The target is a polyketide cyclase/dehydrase from Alphaproteobacteria. Its binding site consists of a helix with exposed leucines, flanked by positively charged side chains, and a neighbouring arginine-rich strand and loop.

Target sequence: MKFKVSEDIDAPAQITWARFTDFSGIEADAKGRGADIARVGNWSDPAEGCGWRGSIKVRGRVRPVTSKISAIHQPERCEIATTIGGMDAVYEMAFLSLRDDMTRVQVVLDLSANTLSARLAMQTLKLARGRVMQRLQGLLARQGNLAEEDYRRARD

The starting design is a helical minibinder of 74 residues: SKKERKAKLRKNWKDFKQDYKDIMAELIEEVRKDAAKAGGEERKKIIEAGKEDRKEERQIKKEAKKQYKEKLAQ

The predicted pose of the binder on its target:
Amino acid sequence: MKFKVSEDIDAPAQITWARFTDFSGIEADAKGRGADIARVGNWSDPAEGCGWRGSIKVRGRVRPVTSKISAIHQPERCEIATTIGGMDAVYEMAFLSLRDDMTRVQVVLDLSANTLSARLAMQTLKLARGRVMQRLQGLLARQGNLAEEDYRRARD
Amino acid sequence: SKKERKAKLRKNWKDFKQDYKDIMAELIEEVRKDAAKAGGEERKKIIEAGKEDRKEERQIKKEAKKQYKEKLAQ
């Protein structure tokens, strides 16, 4: 099951990429939402194979989570492969420079179920497709606004 | 041991049934909320999509129950 969203950001590709790949900020946000995750090997510079391990509470039960950078080509593309219990999620970010000061961000979220419980959850996502799309669009808008703010500061 | 294996199978089946109950309750509630915001033809489409999703969930439960019975009989 795939979800695809796009947003045009009024910032250069490097600035936009930096906001969308701020892994320290992403980790902090995930922990604030109840995830218990840590970097595997305490890496500081993101590279293919760098990842996280931990757990997340889903419907009152603790599920293991593993995640890794499966591809990274700054400033054009980053792919993160995650497993939560019996579900696999591939999150791909693509950055297309439309102009020196404008970047198109395209995000694809691809979900796969490996267990019967994950298939149950996957079926409910078909009904909630609009809500998932709205959440992804909101993420792009929020991170895009931050990238535009960074660009304004860089010009001051 | 066989006793431990069967105990794990029974627990996994109990957990699956709880997941099924929770997910079906969420599905029913989401259909109600979405249908309440819609009118006419759109409401009808939302209700029909909900019925089809519940049908698919019931098929997954049937498959899970079949697998559980087969593994327990071993």

In the starting model, two binder helices lie against the target helix that carries Leu116, Leu120 and Leu127, and the first also reaches target Arg59, Arg61 and Arg63. All structures and changes in binding described here are computational predictions, not laboratory measurements. Each candidate carries one binder mutation and is compared with the parent, the best design up to that point.

## Candidate 1: leucine at 56

The binder takes leucine in place of Glu56, a second-helix residue that rests against target Gln123 and forms a salt bridge with target Lys126. The mutation is predicted to be harmful. No reliable binding arrangement emerges, so the cause can only be inferred: leucine cannot pair with the lysine's charge.

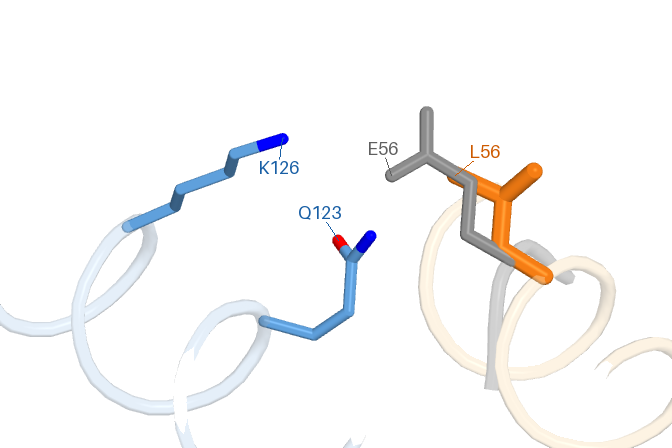
Leucine (orange) in place of binder Glu56 (gray), with target Gln123 and Lys126 in blue. In every panel, a dashed line is a polar contact in that particular model; the discussion ignores those that don't recur across predictions.

## Candidate 2: tyrosine at 19

This candidate puts tyrosine in place of Asp19, which reaches from the binder's first helix to form salt bridges with target Arg61 and Arg63 and a hydrogen bond with target Ser117. The result is a predicted loss, and the binder's placement becomes uncertain. A bulky, neutral ring is probably a poor substitute for a compact acid beside these arginines.

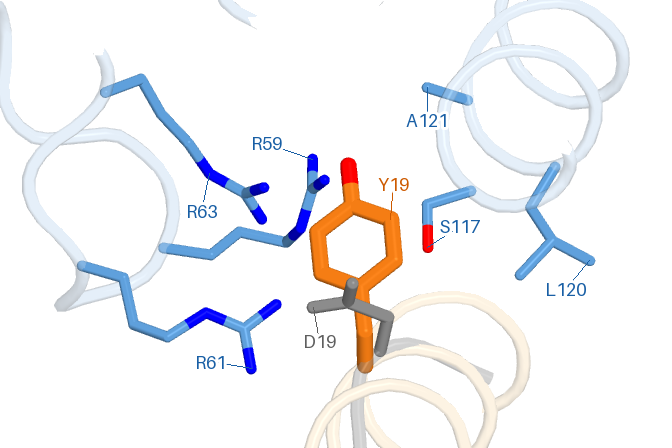
Tyrosine in place of binder Asp19, overlaid on the parent's pose near target Arg61, Arg63 and Ser117.

## Candidate 3: tyrosine at 56

With tyrosine in place of Glu56, the binder offers an aromatic ring where the acid meets target Gln123 and Lys126. This is predicted to diminish binding, and the modelled complex is too uncertain to interpret. Tyrosine can form hydrogen bonds but, like leucine, is uncharged, which suggests that the negative charge is useful to this parent.

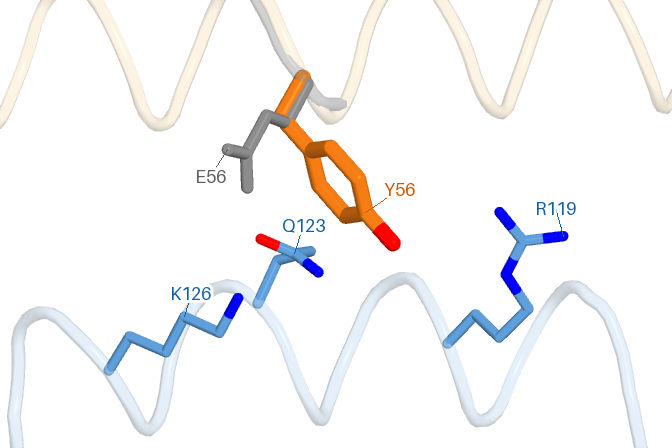
Tyrosine in place of binder Glu56, overlaid on the parent's pose beside target Arg119, Gln123 and Lys126.

## Candidate 4: methionine at 31

Methionine in place of Val31 lengthens a first-helix side chain that touches target Leu127. A predicted loss follows, with no dependable structure of the complex. Both residues are hydrophobic and could suit a leucine, so the parent's contacts leave this result unexplained.

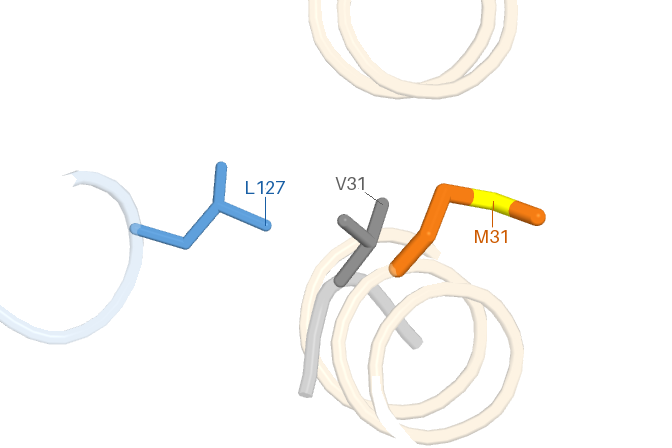
Methionine in place of binder Val31, next to target Leu127.

## Candidate 5: arginine at 63

Here the second helix carries arginine in place of Glu63, the salt-bridge partner of target Arg119. The charge reversal is predicted to be harmful. Although the new contacts cannot be trusted, a likely cause is that attraction to the target arginine turns into repulsion.

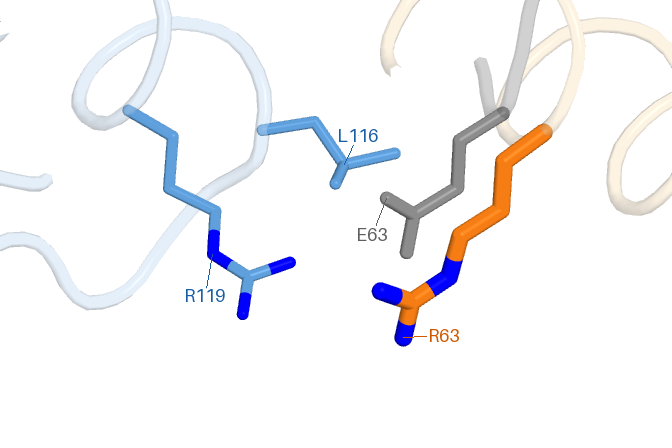
Arginine in place of binder Glu63, with target Leu116 and Arg119.

## Candidate 6: valine at 60

Valine in place of Ile60 removes one carbon from a second-helix side chain nestled against target Leu116, Arg119 and Leu120. It is predicted to diminish binding, and the binder no longer docks convincingly. The shorter side chain may fill this largely hydrophobic space less completely.

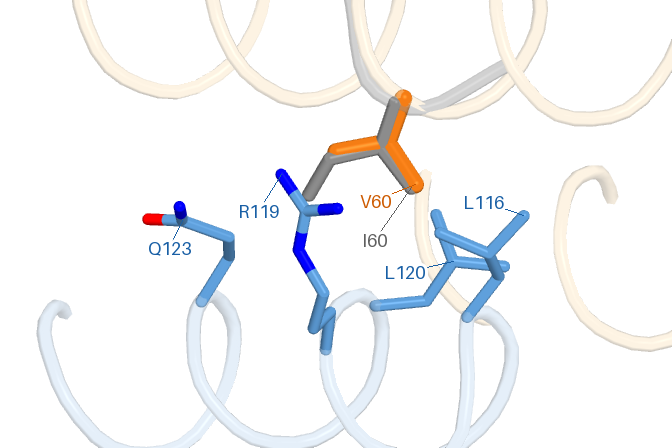
Valine in place of binder Ile60, among target Leu116, Arg119, Leu120 and Gln123.

## Candidate 7: valine at 23

On the first helix, valine in place of Ile23 shortens a residue that contacts target Arg59, Leu120, Ala121 and Thr124. The outcome is a predicted loss, without a well-defined bound position. Isoleucine spans the gap between the target's loop and helix, and valine plausibly lacks the reach to do so.

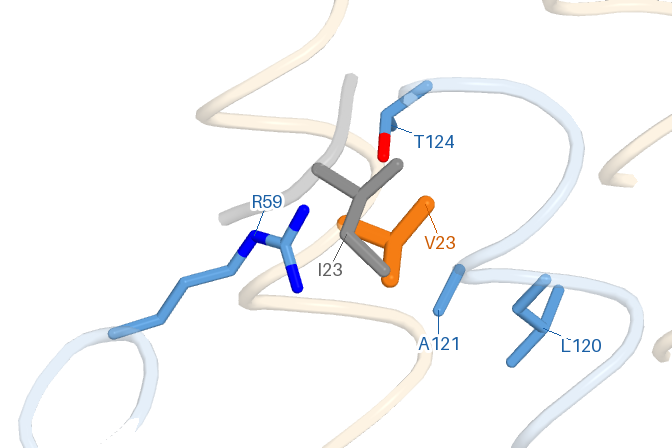
Valine in place of binder Ile23, with target Arg59, Leu120, Ala121 and Thr124.

## Candidate 8: leucine at 57

The mutation is leucine in place of Glu57, which lies on the second helix against target Leu120 and Gln123. In this parent it is predicted to be harmful, and no trustworthy complex results. The contacts do not explain why, since leucine looks chemically compatible with these neighbours.

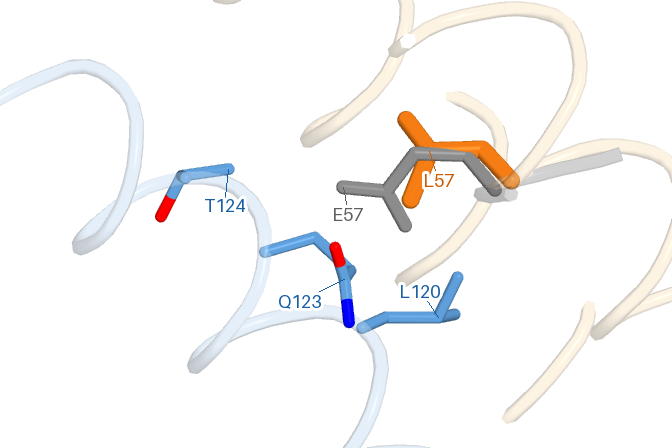
Leucine in place of binder Glu57, near target Leu120, Gln123 and Thr124.

## Candidate 9: tryptophan at 19

Tryptophan in place of Asp19 brings the largest side chain to the binder position that engages target Arg61, Arg63 and Ser117. The mutation is predicted to diminish binding and leaves the docking unresolved. As with tyrosine, lost charge and added bulk are both plausible causes.

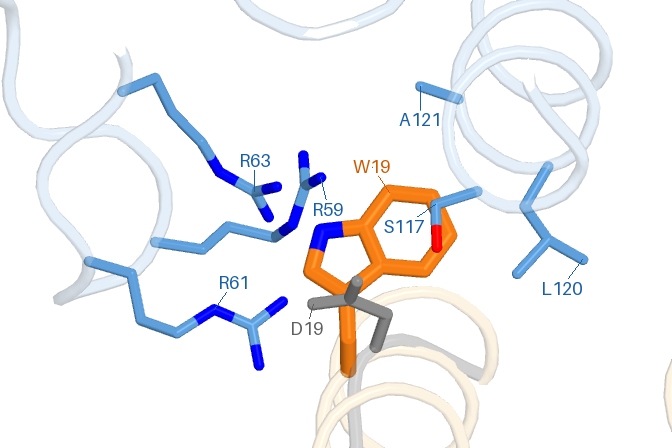
Tryptophan in place of binder Asp19, overlaid on the parent's pose near target Arg61, Arg63 and Ser117.

## Candidate 10: threonine at 27

The parent, still the starting design, receives threonine in place of Leu27, a first-helix residue that leans on target Leu127. The result is a large predicted gain, and this candidate becomes the parent.

Thr27 only grazes target Thr124 and Leu127, while binder Ala64, on the other helix, comes into contact with target Leu116. Such light contact from threonine hardly accounts for the size of the gain. One possibility is that removing leucine's bulk lets the whole binder settle better along the target helix.

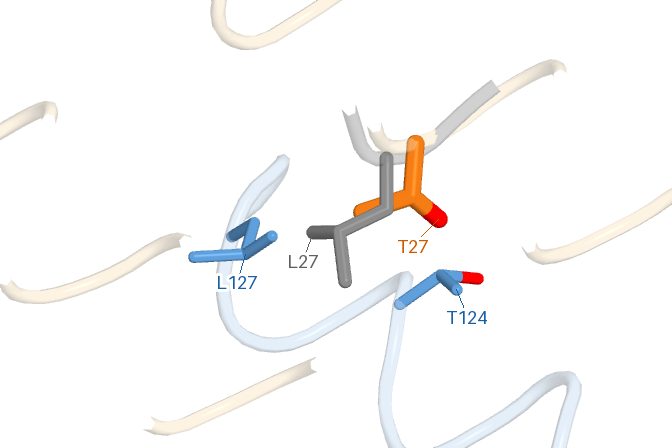
Threonine in place of binder Leu27, beside target Thr124 and Leu127.

## Candidate 11: glutamate at 19

Glutamate in place of Asp19 keeps the charge facing target Arg61, Arg63 and Ser117 but extends it by one carbon. This is predicted to be harmful, so aspartate stays.

Glu19 retains the salt bridge to target Arg63 and loses the links to Arg61 and Ser117. Elsewhere, binder Thr27 gains packing against target Thr124 and Leu127, as does binder Glu30 against Leu127. Binder Asp34, Asp53 and Ala64 lose the contacts they make in the parent with target Arg131, Leu127 and Leu116, respectively. Charge alone appears insufficient at position 19, where aspartate's length probably lets it meet its partners together.

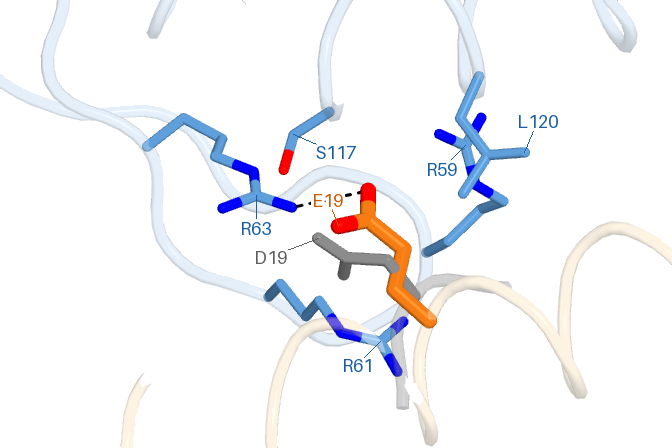
Glutamate in place of binder Asp19, with target Arg61, Arg63 and Ser117.

## Candidate 12: phenylalanine at 20

Phenylalanine in place of Tyr20 removes the hydroxyl from a first-helix ring that sits against target Leu120. The change brings a predicted loss and is not kept. The new ring still touches that leucine, and binder Asp53 adds a contact with target Gln123, so the interface offers no clear reason for the preference for tyrosine.

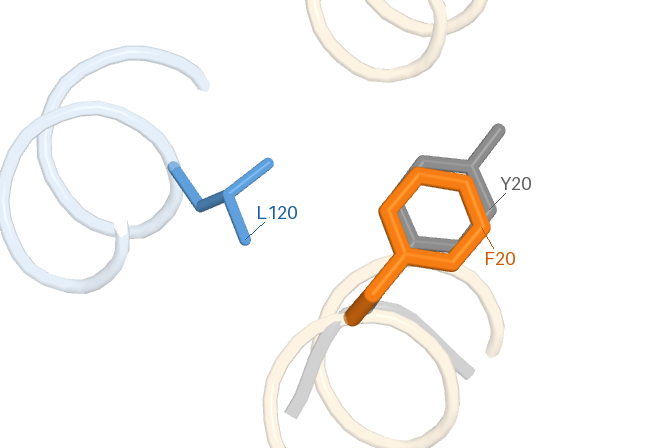
Phenylalanine in place of binder Tyr20, against target Leu120.

## Candidate 13: leucine at 30

This candidate has leucine in place of Glu30, a first-helix residue that forms a salt bridge with target Arg131. The mutation is predicted to be helpful and joins Thr27 in the parent.

Leu30 nestles against target Leu127, Ala128 and Arg131. Binder Asp15 gains a backbone hydrogen bond to target Arg61, and binder Asp53 meets target Gln123. On the other hand, binder Ala64 parts from target Leu116, and binder Lys37 approaches the like charge of target Arg131. The new hydrophobic packing probably outweighs the old salt bridge, helped by the nonpolar stem that arginine presents below its charged tip.

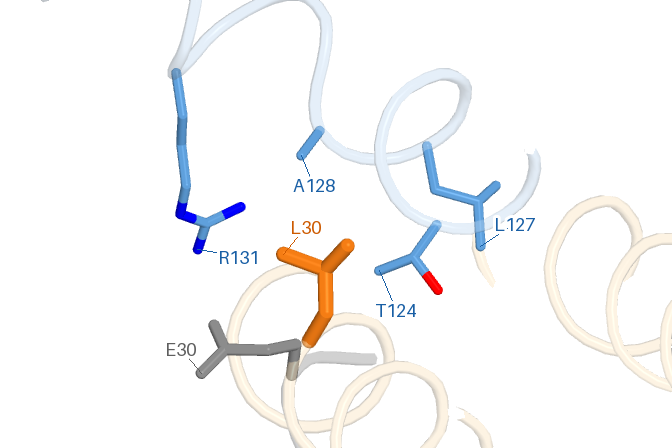
Leucine in place of binder Glu30, with target Thr124, Leu127, Ala128 and Arg131.

## Candidate 14: arginine at 60

Arginine in place of Ile60 introduces a long, charged side chain where the binder touches target Leu116, Arg119 and Leu120. It is predicted to diminish binding sharply, and the parent stands. No credible bound arrangement remains, perhaps because a positive charge fits badly between leucines and next to another arginine. Together with the valine result, this suggests a need for a hydrophobic residue of sufficient size.

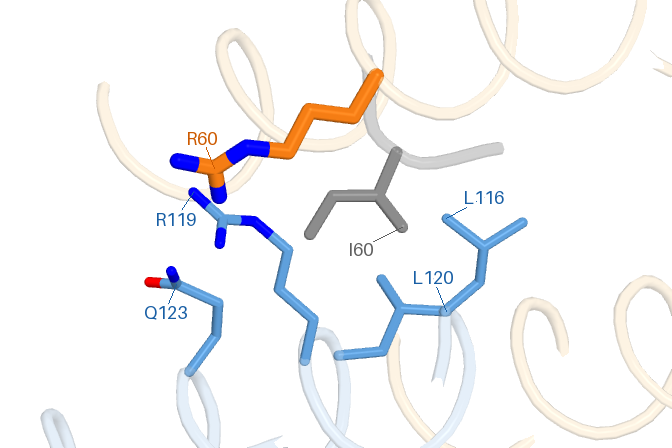
Arginine in place of binder Ile60, among target Leu116, Arg119, Leu120 and Gln123.

## Candidate 15: leucine at 57

Leucine in place of Glu57, the mutation from candidate 8, now enters a parent containing Thr27 and Leu30. The glutamate still lies against target Leu120 and Gln123. This time the mutation is predicted to boost binding, and it is carried forward.

Leu57 keeps the same neighbours, while binder Asp15 loses its salt bridge to target Arg61 and binder Asp19 loses packing against target Ser117. Leucine probably complements target Leu120 better than an acid does, provided the rest of the binder is suitably seated. The opposite outcomes show a dependence on the parent, but do not reveal whether Thr27, Leu30 or both are responsible.

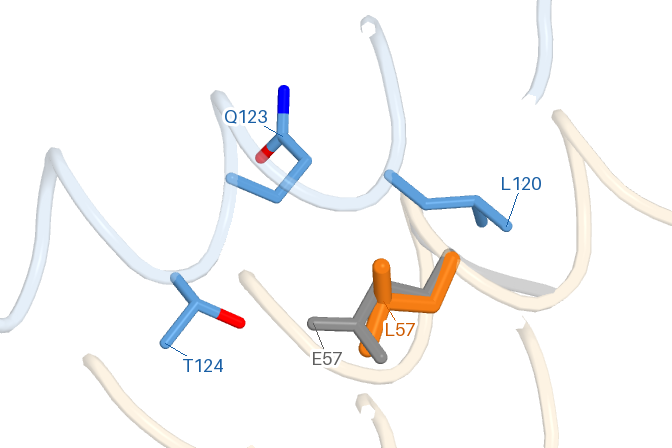
Leucine in place of binder Glu57, beside target Leu120, Gln123 and Thr124.

## Candidate 16: asparagine at 16

The first helix takes asparagine in place of Phe16, whose ring covers target Leu116, Ser117 and Leu120. The predicted loss is large, and phenylalanine is retained. The binder cannot be placed with any certainty, likely because a small polar amide cannot replace the ring's broad contact with the leucines.

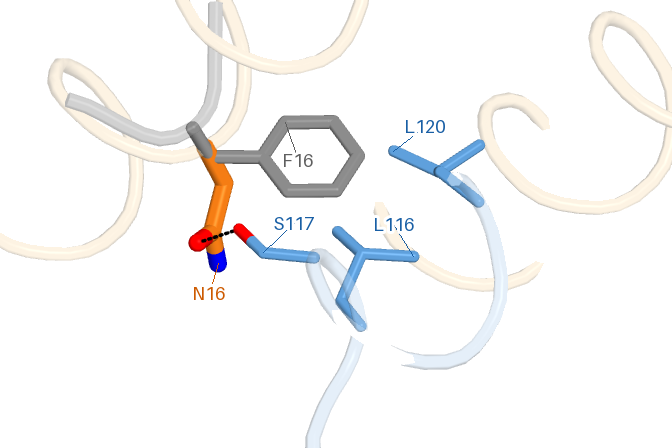
Asparagine in place of binder Phe16, with target Leu116, Ser117 and Leu120.

## The resulting design

The best design overall is candidate 15, with threonine in place of Leu27, leucine in place of Glu30 and leucine in place of Glu57. It shows a large predicted gain over the start, and its interface is modelled with confidence.

Final sequence: SKKERKAKLRKNWKDFKQDYKDIMAETIELVRKDAAKAGGEERKKIIEAGKEDRKELRQIKKEAKKQYKEKLAQ

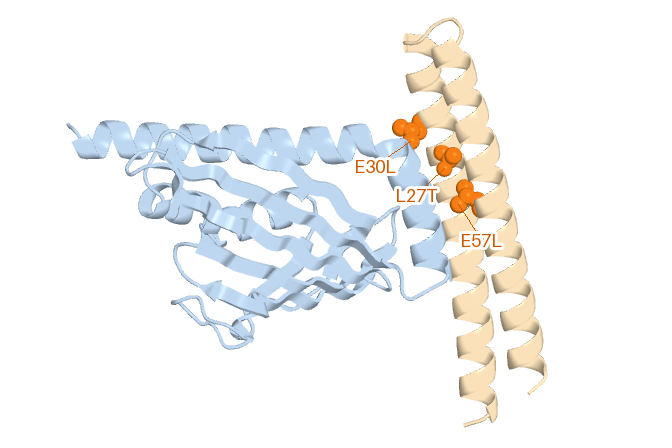
The final complex, with the target in pale blue, the binder in pale orange and the mutated binder side chains Thr27, Leu30 and Leu57 as orange spheres.

## What the target wants

The predictions favor a hydrophobic core over target Leu116 and Leu120, supplied by binder Phe16, Tyr20, Ile23 and Ile60. Leucine at binder position 30 extends this surface to target Leu127 and Ala128. Leucine at 57 is favored with Thr27 and Leu30 present, though not in the starting design. At position 27, the smaller, polar threonine is strongly preferred to leucine, and in the final model it forms a hydrogen bond with target Thr124.

Around that core, the predictions favor acids facing the target's arginines. Binder Asp19, paired with target Arg61 and Arg63, outranks every replacement tried, including glutamate. Binder Glu63 pairs with target Arg119, and glutamate also ranks best at position 56, though both positions are tested only in the starting design. Binder Glu26 and Asp34 form modelled salt bridges with target Arg59 and Arg131, respectively, but no mutation tests their contribution.

The binder changes to avoid, according to these predictions, are a small polar residue at 16, longer or aromatic side chains at 19, removal of the hydroxyl at 20, shortening at 23 or 60, methionine at 31, bulky neutral residues at 56, and positive charge at 60 or 63.